Researcher: The target is peptide deformylase from Pseudomonadota, the enzyme that removes the formyl group from newly made proteins. The site is mostly loops near its N-terminus, with neighbouring helices and strands.

Target sequence: MTVGILRVGSPALREVAAQVANVNDPVVVREAAALGAAIHAFRAEHGFGRAIAAPQIGIAKRMIGLAMSGWPDVIVNPEIVWASNERMTLWDDCMCFPEMLVRVERFASISVRFTDMAGKTHLKEALSRAEAELMQHEIDHLDGKLSFDRAVGENAFVHRSVFETNRSAFAAQVDYFPQS

Starting antibody Fv: VH: DVQLQESGPSLVKPSQTLSLTCSVTGDFRISDVWSWIRKFPGNRLEYMGFVLLSVYTYYNPSLKSRISITRDTSKNQYYLDLNSVTTEDTATYYCANIDRGYWGQGTLVTVSA VL: DIVLTQSPATLSVTPGNSVSLSCRASQSVGSFLHWYQQKSHESPRLLIKYASQSMSGIPSRFSGSGSGTDFTLSINSVETEDFGMYFCQQVLSLPLTFGGGTKLEIK

Predicted complex (target, then binder):
Amino acid sequence: MTVGILRVGSPALREVAAQVANVNDPVVVREAAALGAAIHAFRAEHGFGRAIAAPQIGIAKRMIGLAMSGWPDVIVNPEIVWASNERMTLWDDCMCFPEMLVRVERFASISVRFTDMAGKTHLKEALSRAEAELMQHEIDHLDGKLSFDRAVGENAFVHRSVFETNRSAFAAQVDYFPQS
Amino acid sequence: DVQLQESGPSLVKPSQTLSLTCSVTGDFRISDVWSWIRKFPGNRLEYMGFVLLSVYTYYNPSLKSRISITRDTSKNQYYLDLNSVTTEDTATYYCANIDRGYWGQGTLVTVSA
Amino acid sequence: DIVLTQSPATLSVTPGNSVSLSCRASQSVGSFLHWYQQKSHESPRLLIKYASQSMSGIPSRFSGSGSGTDFTLSINSVETEDFGMYFCQQVLSLPLTFGGGTKLEIK
Repeated sequence: MTVGILRVGSPALREVAAQVANVNDPVVVREAAALGAAIHAFRAEHGFGRAIAAPQIGIAKRMIGLAMSGWPDVIVNPEIVWASNERMTLWDDCMCFPEMLVRVERFASISVRFTDMAGKTHLKEALSRAEAELMQHEIDHLDGKLSFDRAVGENAFVHRSVFETNRSAFAAQVDYFPQS
Repeated sequence: DVQLQESGPSLVKPSQTLSLTCSVTGDFRISDVWSWIRKFPGNRLEYMGFVLLSVYTYYNPSLKSRISITRDTSKNQYYLDLNSVTTEDTATYYCANIDRGYWGQGTLVTVSA
Repeated sequence: DIVLTQSPATLSVTPGNSVSLSCRASQSVGSFLHWYQQKSHESPRLLIKYASQSMSGIPSRFSGSGSGTDFTLSINSVETEDFGMYFCQQVLSLPLTFGGGTKLEIK
């Protein structure tokens, strides 16, 4: 099953997503299920991917589907409540923009408050670099922000094929370069 | 604010290439999507395509391989080329940034022998 | 392509009265619909983005509502400056598409 992920250039990716008032709303429940199914389908097809923000599949609500240990399958109304003074640069990629990587700057760590689909509120404090960059990426989607809105420096845009054949050169250009 | 202005010929002969320029002034962003839209006689609007980051384009399948949209960031301009025009390409052509709601004034291009 | 059908094609109204303009999509577009006003010899003016979000500087008499396939632009107490063409545009799926327009004219 091919996941229907919107591509950059679609104005739908620029809308600020709406808060979810009630996680028990039947529409929200169906949308959250679709979001969870979308990340699972993506992983089944491609073998990677830990998150999809609801706007990426045309749902203008503040929800993120996750496939990560230690996190609910769907989080609702996530909010950054603390950010480190330390920042980091990294090469960011996006399902909406699969042809390119973008050098961006992000906080090295954040704390996030959110609600799960059972209505329980969570606080994840001082996230690791890997979780912090992921959450900042996904929360940006909820605000209509894309990776190239965060681009830093000259030559911040690299075609994926060039990046993959020259990974070490690009690793040298950033503060944080995760091993797949 | 951003201001957009179309320029180019008002009359083009069939089978020729229609070439238009959009000049952009004001708050210019590299992350903006720069679009072309046309309005036919009878008020039908058609989305033609966009360019983003000079390397990322979209073209309406209805225009097939006849269309090219390009950008010159050194001049804050982007361009429309529409090949092999016919009288059915007679329209008012607009450049636009749809995300931010900015449109040029429009330029009428008539395709006539 | 997502087809947008606007109705009525022409709407005659006496200034001071209120009107509603309809836009229907051939498939769900969620909230991803914009409304434009275009007066003679002018470029389109974005009134409402994402179904219900008014643009800065748009008179409060304009409002948008709806989601999915059925959308409405409402104009409370129409003024003489409001006469002209109104278009909806879906902004979810490429190619972006427009409705055929509603002409708002003086009765």

Modeller: The structures are computed, and every verdict on binding is a prediction from the modelled interface. Numbering is sequential along each chain. Antibody residues carry HC or LC, for heavy or light chain, and all others are the target's. The template is the best design so far.

Researcher: HC Phe50, in CDR-H2, rests on Gly9. True or false: with HC F50Y, the antibody binds less well than the template.

Modeller: True, predicted binding is far worse, and no reliable pose emerges. The added hydroxyl may be hard to bury here without a partner.

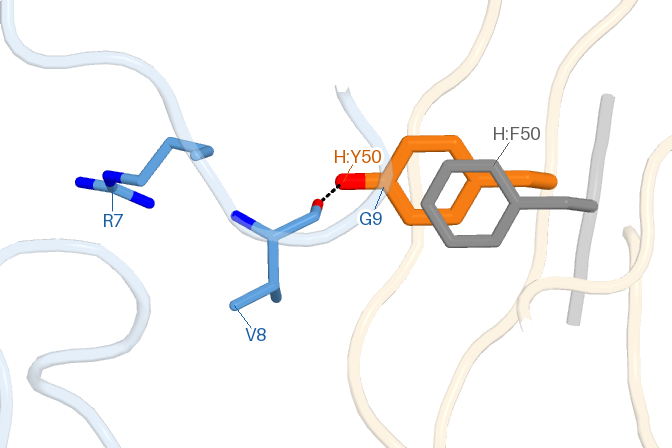
HC F50Y near target Arg7, Val8 and Gly9, with the old side chain gray, the new one orange and the target blue. Each close-up shows one of several predicted models, with close polar atoms joined by dashes; the text counts only contacts that most of the models share.

Researcher: Another design pairs HC F50L, at that Gly9 contact, with HC I98Y in CDR-H3, where isoleucine grazes Pro11. Does binding improve?

Modeller: No, it is predicted to decline sharply, with no dependable placement. Leucine loses the flat ring and tyrosine adds bulk, but their effects cannot be separated.

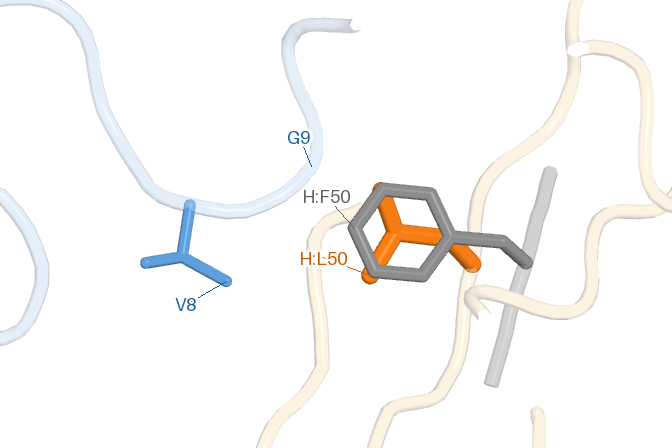
HC F50L beside target Val8 and Gly9.

Researcher: HC Leu52 in CDR-H2 contacts Val8 and Phe148, and LC Gln53 in CDR-L2 hydrogen-bonds to Glu15. Do HC L52W and LC Q53M together make the association less stable?

Modeller: Yes, much less in the prediction, and the pose is uncertain. Tryptophan may not fit, and methionine cannot donate that hydrogen bond. Either could be responsible.

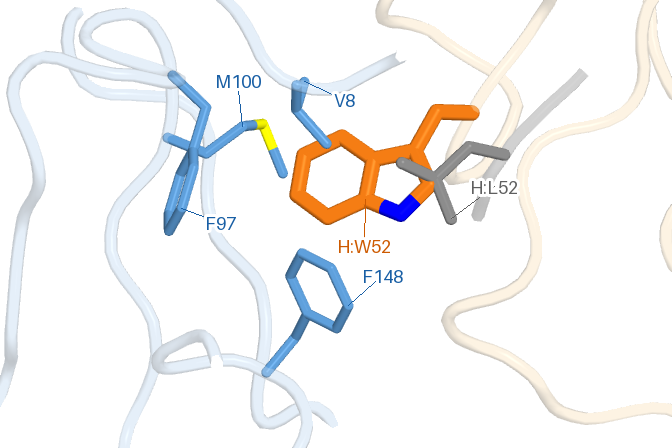
HC L52W among target Val8, Phe97, Met100 and Phe148.

Researcher: LC Ser93, in CDR-L3, has no consistent target contact. True or false: LC S93D weakens binding.

Modeller: False, predicted binding is about equal. Aspartate touches Leu6, but a hydrophobic side chain probably offers its charge little. The template stays.

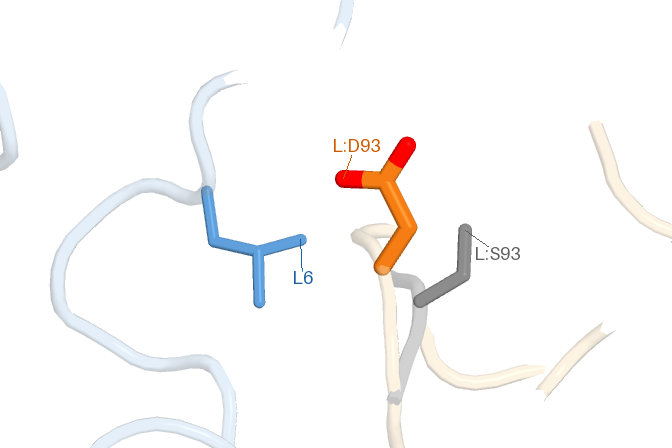
LC S93D next to target Leu6.

Researcher: LC Phe32, in CDR-L1, lies against Ala12, Glu15, Gly58 and Ala60. Is LC F32Y an improvement?

Modeller: No, computed binding is on a par, so the edit is not kept. Tyrosine retains these contacts except Ala60, and elsewhere HC Ile30 meets Phe157. The ring seems to do the work with or without a hydroxyl.

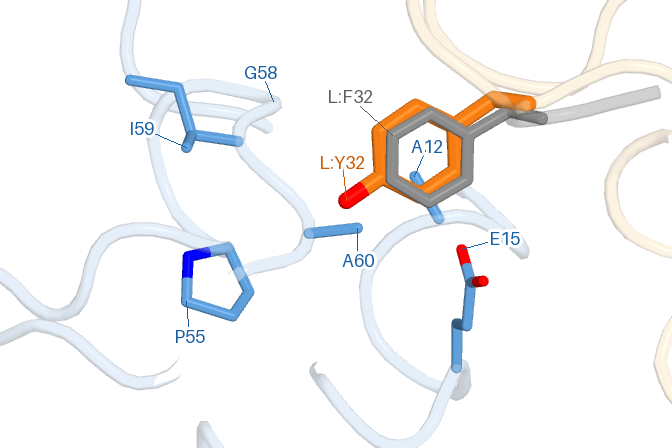
LC F32Y with target Ala12, Glu15, Gly58 and Ala60.

Researcher: Back to HC Leu52, against Val8 and Phe148. Does HC L52I alone destabilise the association?

Modeller: Yes, the predicted loss is large, and no convincing complex forms. Isoleucine is the same size but branches nearer the backbone, so shape appears to matter beyond hydrophobicity.

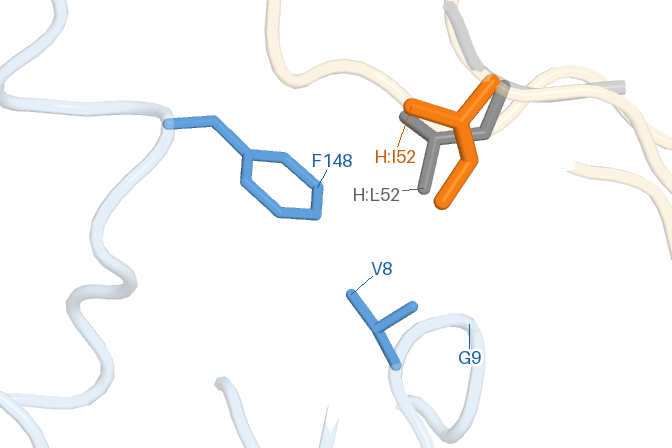
HC L52I near target Val8, Gly9 and Phe148.

Researcher: LC Tyr50, in CDR-L2, hydrogen-bonds to the Pro11 backbone and leans on Glu15. True or false: LC Y50K binds less well.

Modeller: False, it is predicted to bind better and becomes the template. LC Lys50 lies along Glu15 and forms a salt bridge with it, as does framework LC Lys49 now. Pairing that acid with positive charge seems to outweigh losing the Pro11 bond and the one between LC Gln53 and Glu15.

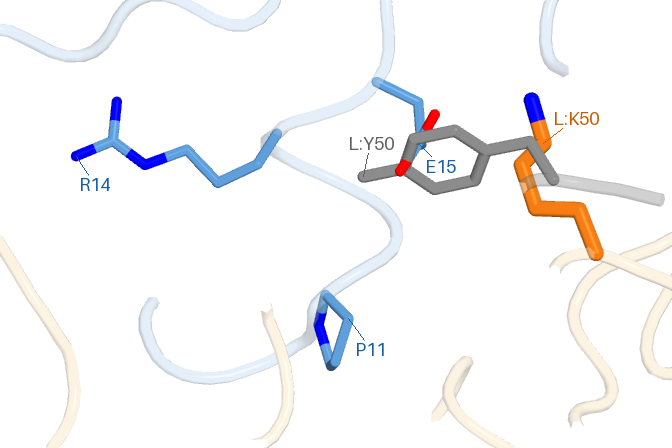
LC Y50K beside target Pro11, Arg14 and Glu15.

Researcher: In this template LC Ser93 just brushes Leu6. Does LC S93R improve binding?

Modeller: Yes, predicted binding improves, and the edit carries forward. Arginine contacts Gly4 and Leu6 and hydrogen-bonds to the Gly4 backbone. Aspartate also touched Leu6 without benefit, so the longer reach and the hydrogen-bond donor probably matter.

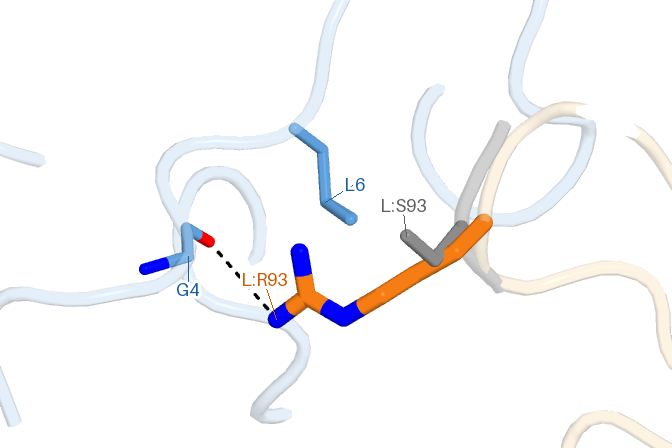
LC S93R with target Gly4 and Leu6.

Researcher: Its neighbour, LC Leu92, sits against Leu6 and hydrogen-bonds through its backbone to Ser10. Does LC L92Y make the association less stable?

Modeller: Yes, the modelled association is far weaker. Yet tyrosine keeps those interactions, reaches Gly58 and hydrogen-bonds to the Ile57 backbone, while HC Phe50 picks up Val8. The contacts do not explain the loss.

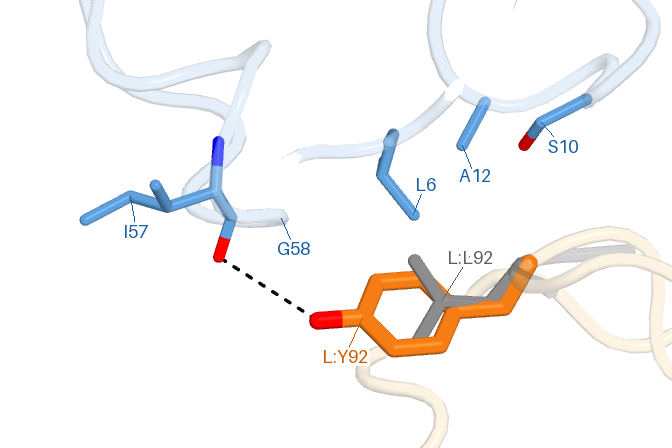
LC L92Y among target Leu6, Ser10, Ile57 and Gly58.

Researcher: Again HC Phe50, over Gly9. True or false: HC F50W binds less well than the template.

Modeller: True, and the predicted drop is large. Tryptophan covers Val8 and Gly9, and the LC Val91 backbone gains a hydrogen bond to Ser10, so the contacts give no clear cause. Taken with the tyrosine result, this suggests a space closely matched to phenylalanine.

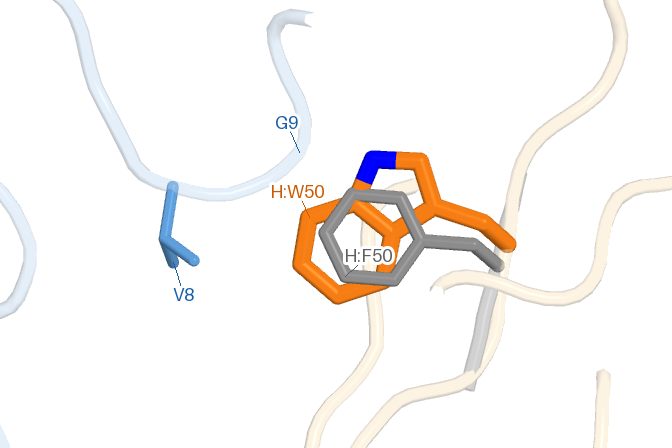
HC F50W against target Val8 and Gly9.

Researcher: In CDR-L3, LC Leu94 contacts Gly9 and LC Leu96 contacts Pro11. Is binding better with LC L94V plus LC L96R?

Modeller: No, it is expected to be much worse, and the antibody finds no trustworthy position. Valine shortens one contact and arginine brings charge to a nonpolar one. This design cannot tell them apart.

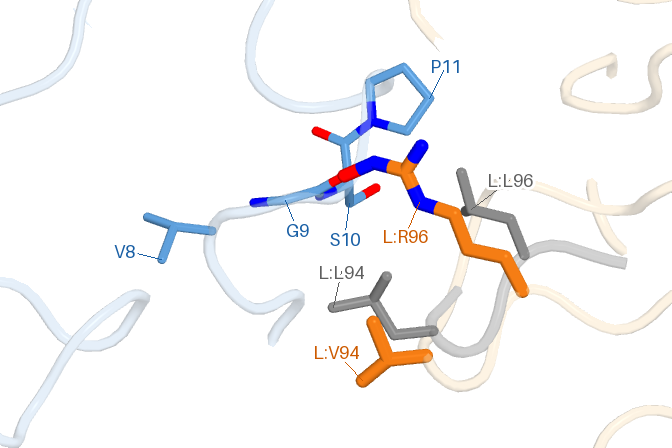
LC L96R and LC L94V along target Val8, Gly9, Ser10 and Pro11.

Researcher: Does LC L94S alone, replacing that leucine on Gly9, make the association less stable?

Modeller: Yes, far less by prediction, with no settled pose. Glycine has no side chain to offer, so the antibody probably has to supply the nonpolar bulk, which serine lacks.

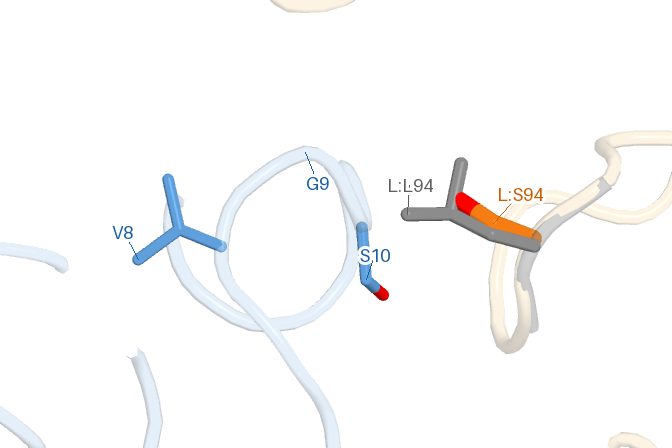
LC L94S near target Val8, Gly9 and Ser10.

Researcher: HC Tyr56, in CDR-H2, contacts Phe97 and Glu99 and hydrogen-bonds to the latter. True or false: HC Y56R weakens binding.

Modeller: True, predicted binding falls steeply and the pose becomes unreliable. Arginine could in principle pair with Glu99, but charge apparently cannot replace a ring that both packs and hydrogen-bonds.

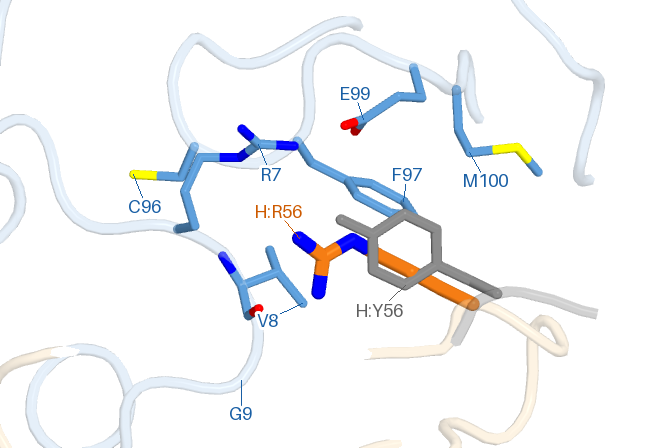
HC Y56R laid onto the template's pose, near target Val8, Phe97, Glu99 and Met100.

Researcher: Next door, HC Val55 only skims Met100. Does HC V55I improve binding?

Modeller: No, the prediction is about level. Isoleucine meets Met100 more fully, but this seems to be a peripheral contact of little value. The template is unchanged.

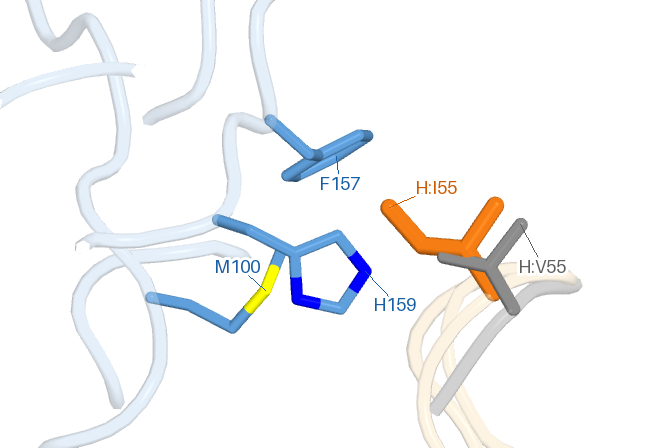
HC V55I near target Met100, Phe157 and His159.

Researcher: HC Leu53 in CDR-H2 touches Phe97, Phe148 and Phe157, while HC Asp99 in CDR-H3 now touches Pro11. Do HC L53A and HC D99T together make the association less stable?

Modeller: No, it is predicted to be more stable, and both edits enter the template. Alanine keeps Phe148 and Phe157 but gives up Phe97, and threonine rests on Arg14. In CDR-H1, HC Ile30 gains Phe157, and HC Ser31 contacts and hydrogen-bonds to Asp149, while LC Phe32 loses Ala60. A smaller side chain may let the heavy chain settle closer, or removing the charge may help. Neither edit can take the credit alone.

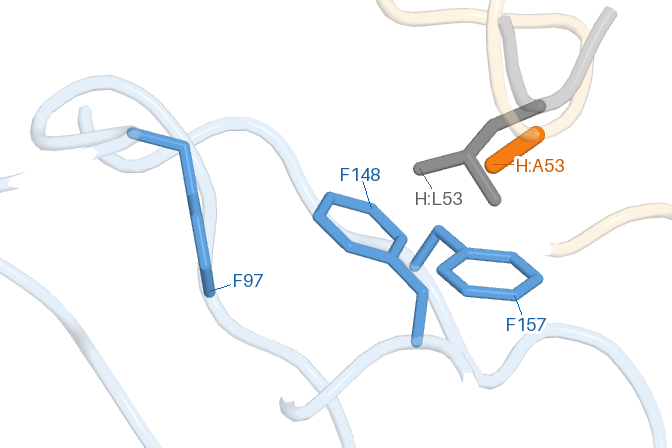
HC L53A with target Phe97, Phe148 and Phe157.

Researcher: HC Tyr56 now contacts Val8, Phe97, Glu99 and Met100, still hydrogen-bonding to Glu99, and LC Leu94 remains on Gly9. True or false: HC Y56W with LC L94V binds less well.

Modeller: True, predicted binding is worse. Tryptophan touches Glu99, Met100 and His159 but loses Val8, Phe97 and the hydrogen bond. Valine still reaches Gly9, and LC Phe32 loses Glu15. The lost tyrosine interactions are a plausible cause, though valine may contribute.

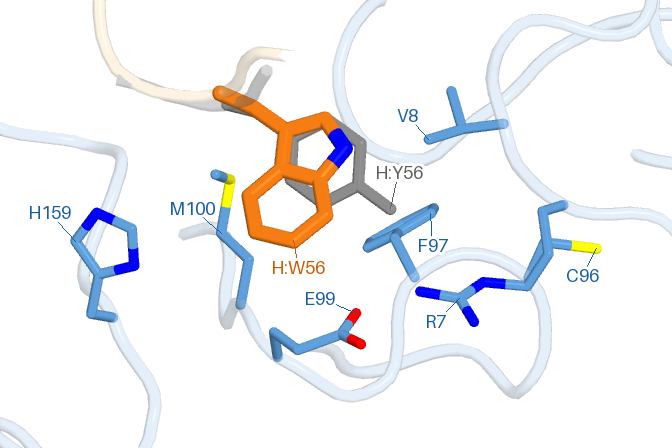
HC Y56W among target Val8, Phe97, Glu99, Met100 and His159.

Researcher: Which design is best overall?

Modeller: The one carrying LC Y50K, LC S93R, HC L53A and HC D99T. It is predicted to bind far better than the start, with a confidently modelled interface.

Final sequences: VH: DVQLQESGPSLVKPSQTLSLTCSVTGDFRISDVWSWIRKFPGNRLEYMGFVLASVYTYYNPSLKSRISITRDTSKNQYYLDLNSVTTEDTATYYCANITRGYWGQGTLVTVSA VL: DIVLTQSPATLSVTPGNSVSLSCRASQSVGSFLHWYQQKSHESPRLLIKKASQSMSGIPSRFSGSGSGTDFTLSINSVETEDFGMYFCQQVLRLPLTFGGGTKLEIK

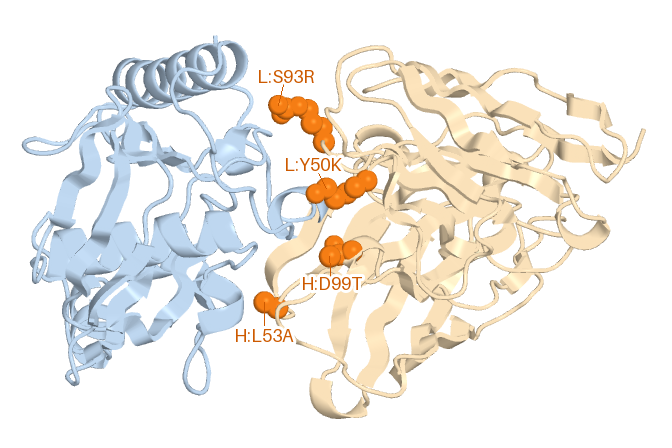
The whole final complex, with the target pale blue, the antibody pale orange and the side chains that differ from the start as orange spheres.

Researcher: What does this target want from a binder?

Modeller: The predictions favor closely fitted nonpolar side chains over the stretch from Leu6 to Pro11: phenylalanine at HC 50 and leucines at HC 52, LC 92 and LC 94. LC Leu96 covers Pro11, though it is never changed alone. Backbone hydrogen bonds from LC Val91 and LC Leu92 hold Ala12 and Ser10, and HC Tyr56 suits the Phe97 and Glu99 patch with its ring and hydroxyl.

Around that core, they favor lysine at LC 50 facing Glu15, arginine at LC 93 reaching the Gly4 backbone and, as a pair, alanine at HC 53 with threonine at HC 99. LC 32 accepts phenylalanine or tyrosine, and HC 55 valine or isoleucine. They argue against enlarging or reshaping the core side chains, putting a small polar residue over Gly9, or trading HC Tyr56 for a positive charge, and extra contacts alone are no assurance of better predicted binding.